The starting design is a nanobody (VHH) of 123 residues, modelled against Immunity protein 53, or possibly one domain of that protein. All structures and binding effects described here are computed, and none is measured.

Target sequence: MTTEFWIEKGWGESVDNATIEDTNVAIEEIIKISKEHGTFWVGHNDKEYVLEIHKDLDLFLIYGENQDKKIQTKFVNWDECRHFLEMYFSKDFLGLKEQIKLKAFSNS

Starting design: EVQLVESGGGLVQPGRSLTLSCAASGFIFRRSAMGWYRQAPGKQRELVAAIAFPSIYYADSVKGRFTISRDNAKNSIYLQMNSLRPEDTALYYCAKGKTLGLYDRGEGDYDYWGQGTQVTVSS

Here is the predicted structure of the unmutated complex.
């Protein structure tokens, strides 16, 4: 099956033609690995947006024509991370950006 | 097939500037970190600068003089080299990272290199 999405992992091999189920695998893996390689990225072949997800529960949305802009927040558990990933795979990038900003403001 | 093609090298006098370019193809460019390595004769290859979101790295010997940049529309990275010194003389390589981030900055984080472009700084 061909998809528009990819996953890059700090600890392992990349995933071409990624699905949301592949992110569940990535989450299961990141929980078990050391902190120093504990980052994965979810991206799109044609869209500028990249979600960067850390083992310590930091989340970044990278965007801009040259991927030179970012916003960040912290999620409370991996189920919340999955909700952000669901928005990403639905290509709801504006909604995703808004949710990240709202959560960051509420946490400050 | 991944290809990295460097250009912009040359012979320059100390204190002058050069801009190196690296055109990339064969992979999704925004999916990978990118870097510049250099190797002087008889020396080991060293990382000079890398762009790996959200971080940019520079070797201490080039901080304040060199600037790395990225243009996703052109699938290219650049190295602006100002205030060049004789010790900057080296073969400069473009390198593609395995992931978007760089964890140890060693050659193990990179999986492809270009052929290199020579920079010679001499009176």

Residues are numbered sequentially along each chain, without an antibody numbering scheme. All three binding loops (CDRs) meet the target. In CDR1, Arg31 lies against target Trp6 and Glu8 and forms salt bridges with Glu8 and Asp16. Its neighbour Arg30 hydrogen-bonds to the backbone of target Asn45 and Asp46 and rests against Asp46 and Gln67, while binder Ile28 touches target Asn45.

In CDR2, Phe53 contacts target Ile62 and Gln67, and Pro54 meets target Lys70. Framework residue Asn72 hydrogen-bonds with target Asn66 and Gln67. In CDR3, Leu100 sits on target Trp41, and Tyr103 lies among target Gly10, Glu36, His37 and Trp41. This design is the first reference, meaning the best design so far, from which each step is made and against which it is judged.

## Step 1: R31F and T99Y

Two aromatic residues enter the binder. R31F replaces the arginine that pairs with target Glu8 and Asp16, and T99Y replaces a CDR3 threonine that only grazes target Glu8, Lys9 and Trp41. Predicted affinity decreases sharply, and neither mutation is kept. The variant cannot be placed reliably on the target. Loss of the salt bridges is a plausible cause, although this step does not separate the two mutations.

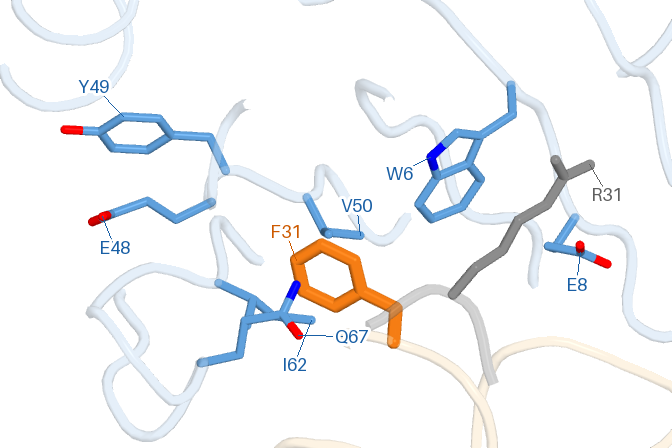
R31F laid onto the reference pose near target Trp6, Glu8 and Val50, with the old side chain gray, the new one orange and target residues blue. In every panel, a dashed line is a polar contact in that particular model; only those that persist from model to model count as bonds in the text.

## Step 2: R31E

R31E reverses the charge of the CDR1 residue that lies on target Trp6 and bridges to Glu8 and Asp16. The variant comes out far behind in the prediction and is dropped. Its binding geometry is uncertain, but a glutamate here would give up the salt bridges and probably be repelled by the target's carboxylates.

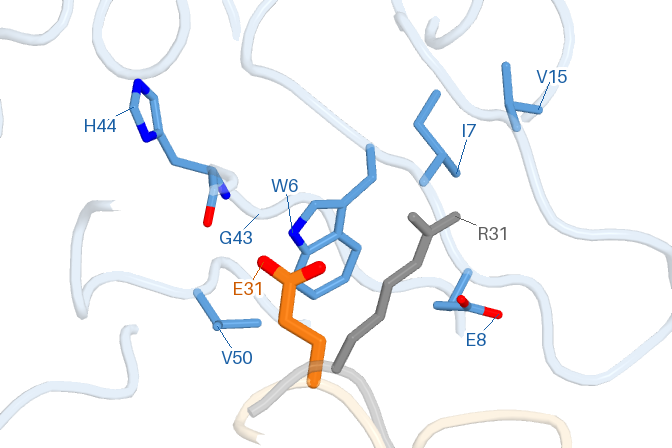
R31E laid onto the reference pose, with target Trp6, Glu8 and His44 among the residues drawn.

## Step 3: T99K and D111A

Both mutations make CDR3 more positive. T99K adds a lysine where threonine lightly touches target Glu8, Lys9 and Trp41, and D111A removes an aspartate with no consistent target partner. The pair is predicted to destabilize the complex greatly, so the reference stands. No dependable pose is available to explain the loss or assign it to either mutation. Adding positive charge near an acidic patch is evidently not enough in this case.

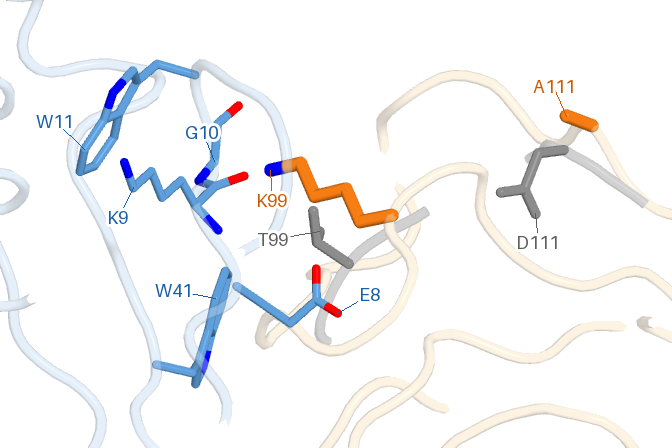
The T99K and D111A variant laid onto the reference pose, beside target Glu8, Lys9 and Trp41.

## Step 4: L100F and Y103F

L100F enlarges the CDR3 leucine that rests on target Trp41. Y103F removes the hydroxyl from the tyrosine lying against target Gly10, Glu36, His37 and Trp41. Predicted affinity decreases, and both mutations are discarded. The new contacts cannot be read with confidence. A rigid ring may fit the tryptophan less well than leucine does, or the hydroxyl may suit the polar helical residues Glu36 and His37 of the target.

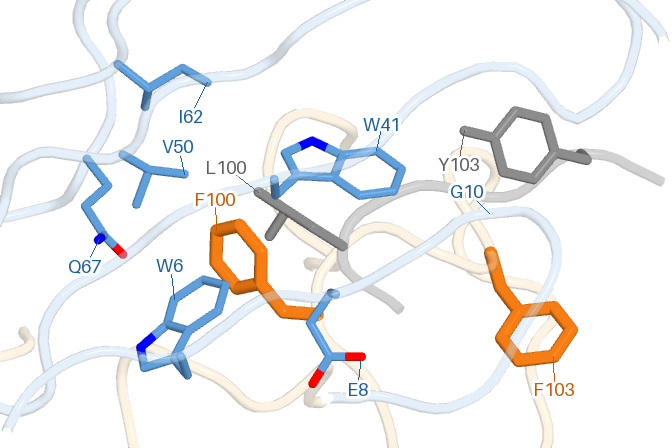
L100F and Y103F, shown with target residues including Trp6, Gly10 and Trp41.

## Step 5: R30G

R30G removes the CDR1 side chain that hydrogen-bonds to the target backbone at Asn45 and Asp46 and leans on Asp46 and Gln67. The mutation is predicted to destabilize the complex, and Arg30 stays. No well-defined pose emerges. Arginine can donate hydrogen bonds to the exposed carbonyls of a loop, so glycine probably gives up that attachment and may also loosen CDR1.

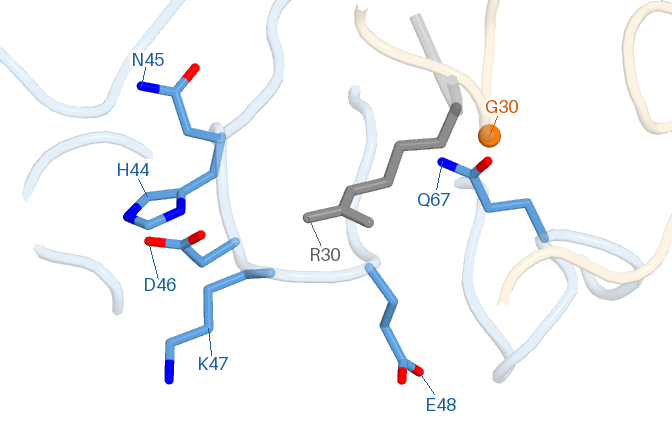
R30G laid onto the reference pose, next to target Asn45, Asp46, Lys47 and Gln67.

## Step 6: R31Y

With R31Y, a tyrosine takes the place of the binder arginine that contacts target Trp6, Glu8 and Asp16. A large decrease in predicted affinity follows, leaving the reference unchanged. The variant has no trustworthy placement. Tyrosine can in principle stack on tryptophan and donate a hydrogen bond, but these abilities seem a poor substitute for a positive charge beside two acidic residues.

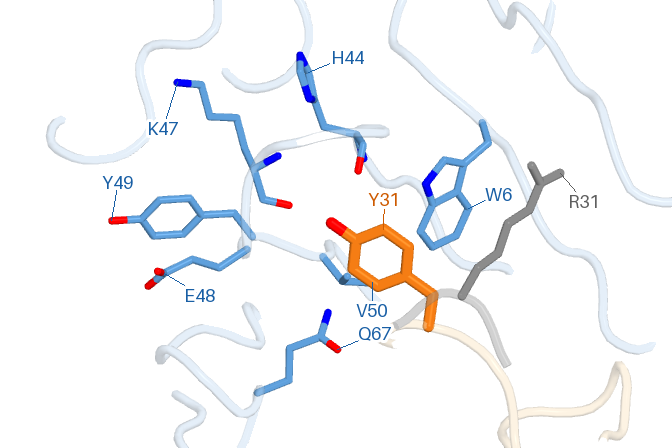
R31Y laid onto the reference pose, with target Trp6, His44, Glu48 and Val50.

## Step 7: K98Y and Y103H

In CDR3, K98Y replaces a lysine that just brushes target Glu8, and Y103H shrinks the ring that contacts target Gly10, Glu36, His37 and Trp41. In the prediction this variant falls far behind the reference and is set aside. Its interface is unresolved. Losing a positive charge near target Glu8 and reducing the aromatic surface at binder position 103 could each contribute.

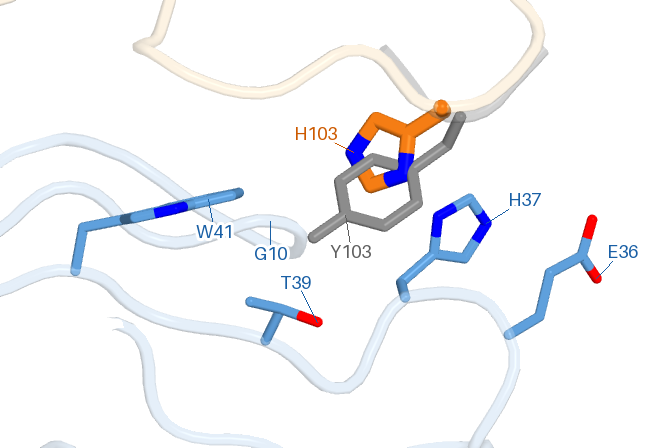
Y103H with target Gly10, Glu36, His37, Thr39 and Trp41.

## Step 8: R31G

R31G strips away the binder side chain that covers target Trp6 and pairs with Glu8 and Asp16. This is predicted to destabilize the complex severely and is not carried forward. Although the pose is uncertain, glycine has no side chain to clash with the target. The result therefore suggests that crowding alone does not explain the earlier losses here, and that the arginine's own interactions matter.

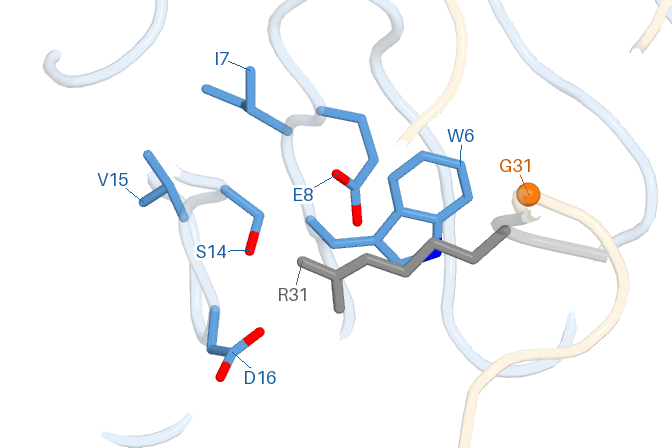
R31G laid onto the reference pose, facing target Trp6, Glu8 and Asp16.

## Step 9: R31S and Y103F

R31S puts a short polar residue in place of the arginine bridging to target Glu8 and Asp16. Y103F takes the hydroxyl off the binder ring beside target Glu36 and His37. Predicted affinity decreases steeply, and neither is retained. The model settles on no reliable arrangement. Serine lacks both the reach and the charge of arginine, which could account for the loss, but the share due to Y103F is unknown.

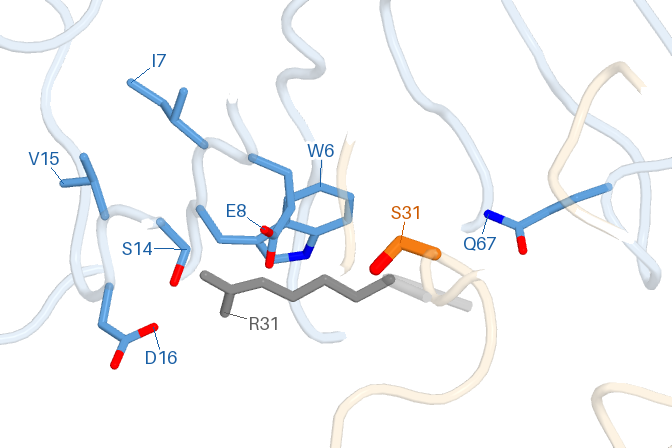
R31S laid onto the reference pose, near target Trp6, Glu8, Ser14 and Asp16.

## Step 10: R31F

R31F is now made alone, replacing the arginine at target Trp6, Glu8 and Asp16 while binder Thr99 remains. The design comes out far behind in the prediction and is dropped. Again it has no credible pose. This mutation is thus sufficient for a large loss without the T99Y of step 1, probably because a nonpolar ring cannot pair with the target's carboxylates.

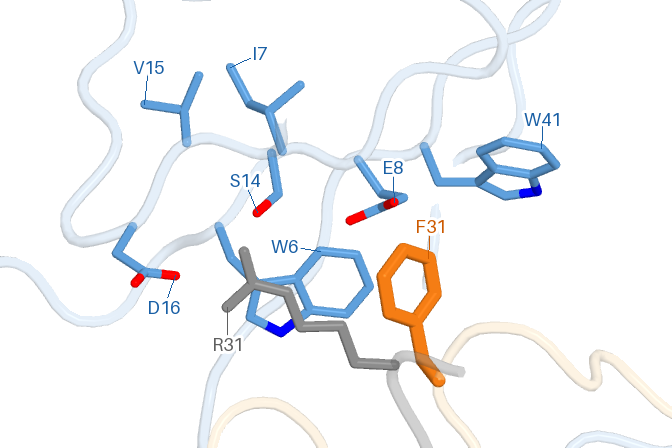
R31F with target Trp6, Glu8, Asp16 and Trp41.

## Step 11: T99F and G101V

Two lightly engaged CDR3 positions gain hydrophobic bulk. T99F changes the threonine skimming target Glu8, Lys9 and Trp41, and G101V changes a glycine in marginal contact with that tryptophan. Together they are predicted to destabilize the complex, so the reference holds. The contacts are too uncertain to show why. Phenylalanine may suit the charged target strand poorly, or the branched valine may restrict the binder loop.

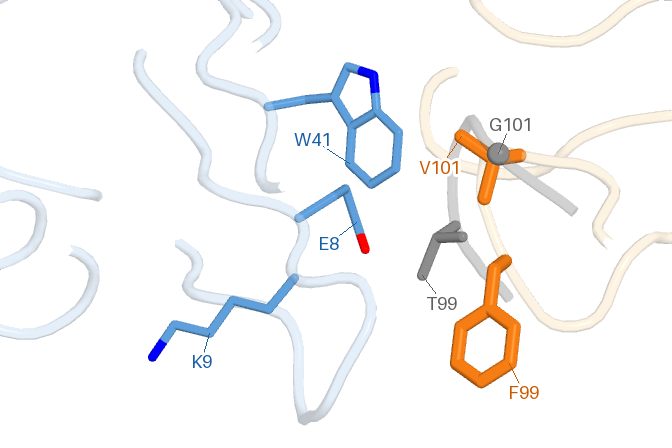
T99F and G101V beside target Glu8, Lys9 and Trp41.

## Step 12: G101L

G101L places a leucine at the CDR3 glycine that scarcely reaches target Trp41. Predicted affinity is essentially unchanged, and the reference keeps its glycine. Binder Leu101 does settle against target Trp41, but binder Tyr103 loses its contact with the same ring. The position appears to have room for a side chain, with one packing interaction perhaps simply traded for another.

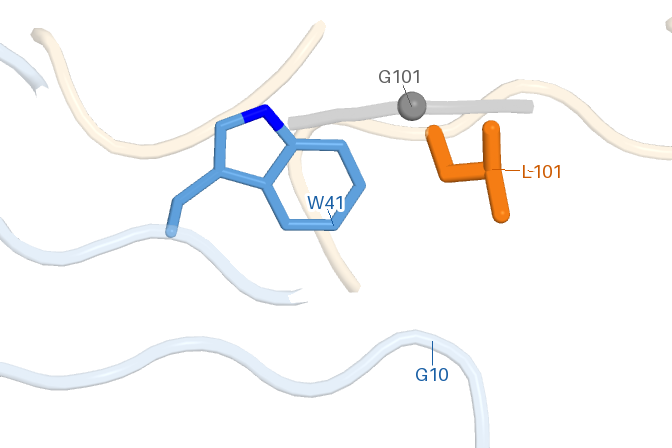
G101L with target Gly10 and Trp41.

## Step 13: T99N

T99N exchanges one small polar residue for another at the CDR3 position in faint contact with target Glu8, Lys9 and Trp41. Predicted affinity increases greatly, and the variant becomes the reference. Binder Asn99 hydrogen-bonds to the backbone of target Lys9 and packs against Trp41. Its amide extends farther than the threonine hydroxyl and can both donate and accept hydrogen bonds. That probably lets it reach the main chain of the target strand, turning a loose approach into a specific attachment.

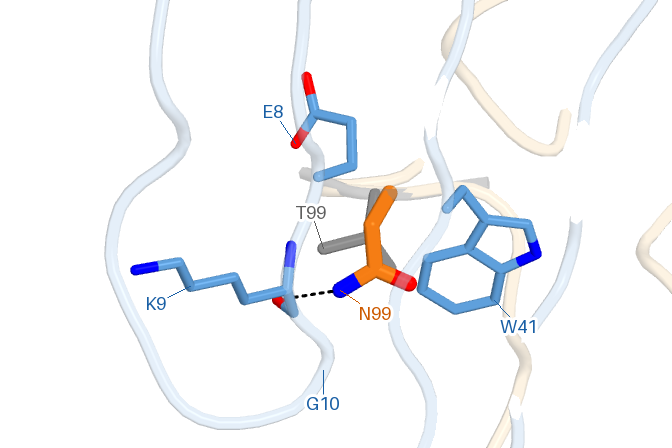
T99N with target Glu8, Lys9, Gly10 and Trp41.

## Step 14: D104Y

On the reference carrying Asn99, D104Y replaces a CDR3 aspartate that has no persistent contact with the target. The variant comes out behind in the prediction, and Asp104 is retained. Binder Tyr104 rests against target His37, while in CDR1 Arg30 loses its hydrogen bond to the backbone of target Asp46. The larger ring may shift the nanobody, so that a local gain carries a cost elsewhere.

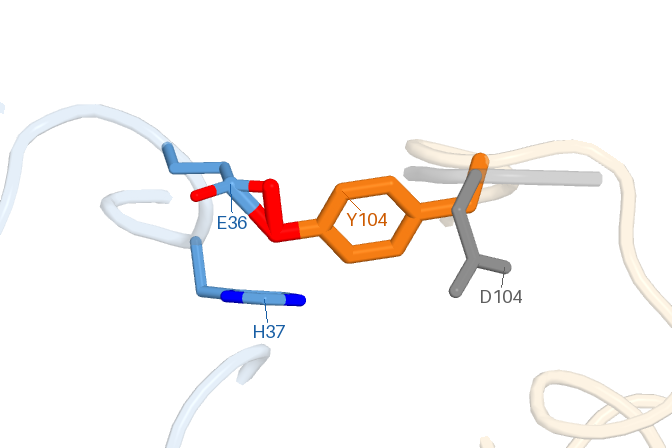
D104Y beside target Glu36 and His37.

## Step 15: N99P and Y103F

N99P replaces the asparagine that bonds to the backbone of target Lys9 and touches Trp41. Y103F alters the tyrosine that, in this reference, contacts target Gly10, Glu36 and His37. The combination is predicted to destabilize the complex strongly and is rejected. Binder Pro99 lies against target Glu8 without the hydrogen bond, and Phe103 has no lasting contact. Binder Arg30 also loses its bond to target Asp46. Proline cannot donate a hydrogen bond and may reshape CDR3, though the two mutations cannot be judged separately.

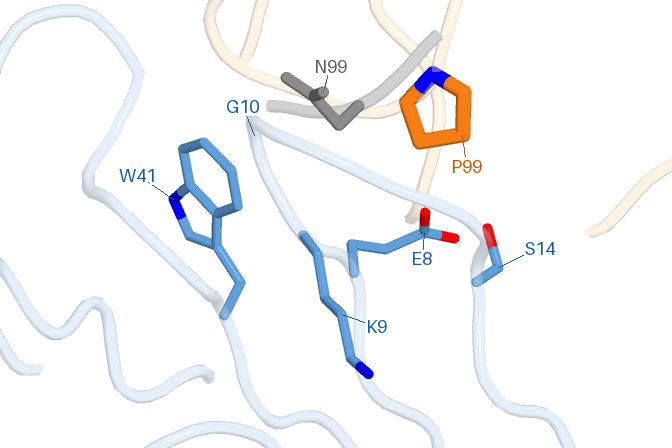
N99P with target Glu8, Lys9, Gly10 and Trp41.

## Step 16: N99T and Y103K

N99T restores the original threonine in place of the asparagine bonded to target Lys9. Y103K substitutes a flexible, charged chain for the ring at target Gly10, Glu36 and His37. Predicted affinity decreases by a wide margin, so Asn99 and Tyr103 stay. Binder Thr99 now touches and hydrogen-bonds to target Glu8, and Lys103 bonds to the backbone of target Gly12. These interactions apparently do not replace those lost. Given step 13, the reversion could explain much of the drop, leaving the effect of the lysine unclear.

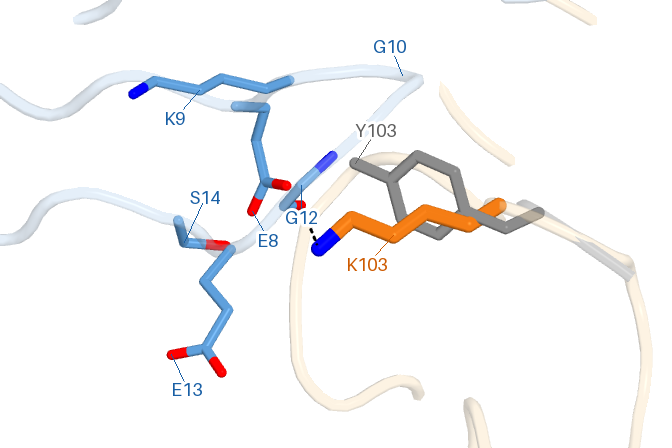
Y103K with the earlier binder laid onto the new pose, near target Gly10, Gly12 and Glu13.

## Step 17: P54A and G101N

P54A replaces the CDR2 proline resting on target Lys70, and G101N adds an amide at the CDR3 glycine that hardly meets target Trp41. The pair is predicted to stabilize the complex, and both mutations enter the reference. Binder Ala54 forms a main-chain hydrogen bond with the backbone of target Gln67 and contacts Asp68 and Lys70, while binder Asn101 lies against target His37.

The interface also adjusts elsewhere. Binder Phe53 gains contact with target Trp6, Trp41 and Val50. Binder Ile28 leaves target Asn45, and Arg30 gives up its bond to target Asp46 and its packing against Gln67. Unlike proline, alanine has a backbone NH and more freedom to turn, which may allow the new hydrogen bond and seat Phe53 more fully. Neither mutation is tested alone, however, so the gain belongs to the pair.

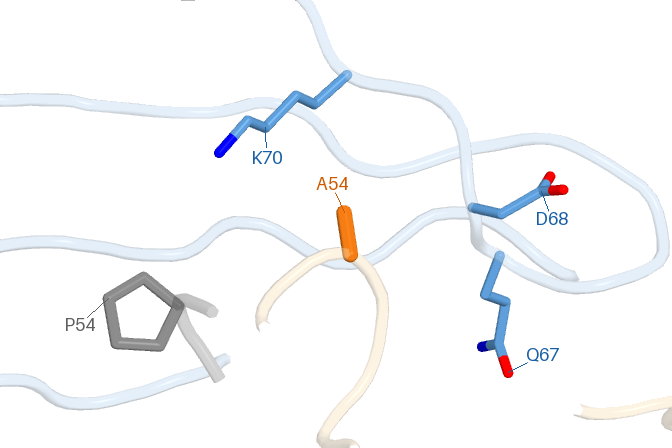
P54A with the earlier binder laid onto the new pose, beside target Gln67, Asp68 and Lys70.

## The resulting design

The best design overall carries P54A, T99N and G101N. It comes out far ahead of the starting design in the prediction, and its interface is modelled with confidence.

Final sequence: EVQLVESGGGLVQPGRSLTLSCAASGFIFRRSAMGWYRQAPGKQRELVAAIAFASIYYADSVKGRFTISRDNAKNSIYLQMNSLRPEDTALYYCAKGKNLNLYDRGEGDYDYWGQGTQVTVSS

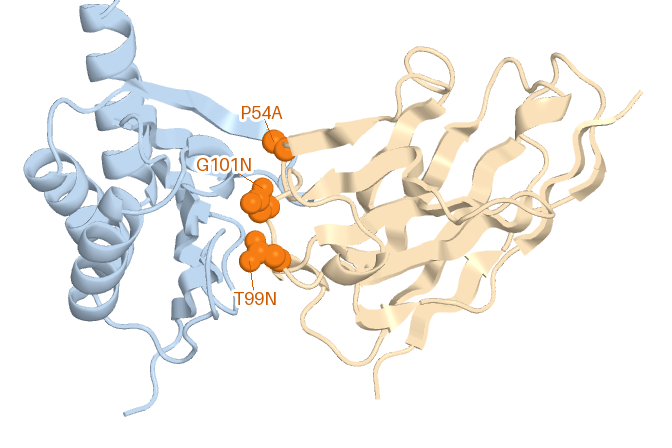
The whole final complex, with the target pale blue, the binder pale orange and the side chains changed by P54A, T99N and G101N as orange spheres.

The predictions favor a binder that keeps both CDR1 arginines. Arg31 supplies a long, positive side chain that lies on target Trp6 and pairs with Glu8 and Asp16. Arg30 reaches the backbone of a target loop, at Asn45 and Lys47 in the final model. At binder position 99 they favor asparagine, whose small amide bonds to the backbone of target Lys9.

Around these polar attachments, the favored design covers the target's hydrophobic strand residues. The aromatic binder Phe53 meets target Trp6, Trp41, Val50 and Ile62, and the aliphatic Leu100 also meets Trp41. Binder Ala54 and Asn72 hydrogen-bond to the target loop spanning Glu65 to Gln67, while binder Asn101, Tyr103 and Asp104 line the helical site at target Glu36 and His37. Ala54 and Asn101 are supported only as a pair, and the roles of Phe53 and Asn72 rest on modelled contacts alone.

Above all, the predictions disfavor replacing binder Arg31, whether with an acidic, aromatic or small residue. They also argue against glycine at position 30 and tyrosine at 104. Variants with an aromatic residue, lysine or proline at 99, phenylalanine at 100, or a replacement for Tyr103 all fall behind, though each carries a second mutation. Added bulk that wins one contact while another is lost brings no predicted gain, whereas both favorable steps add a hydrogen bond to the target's backbone.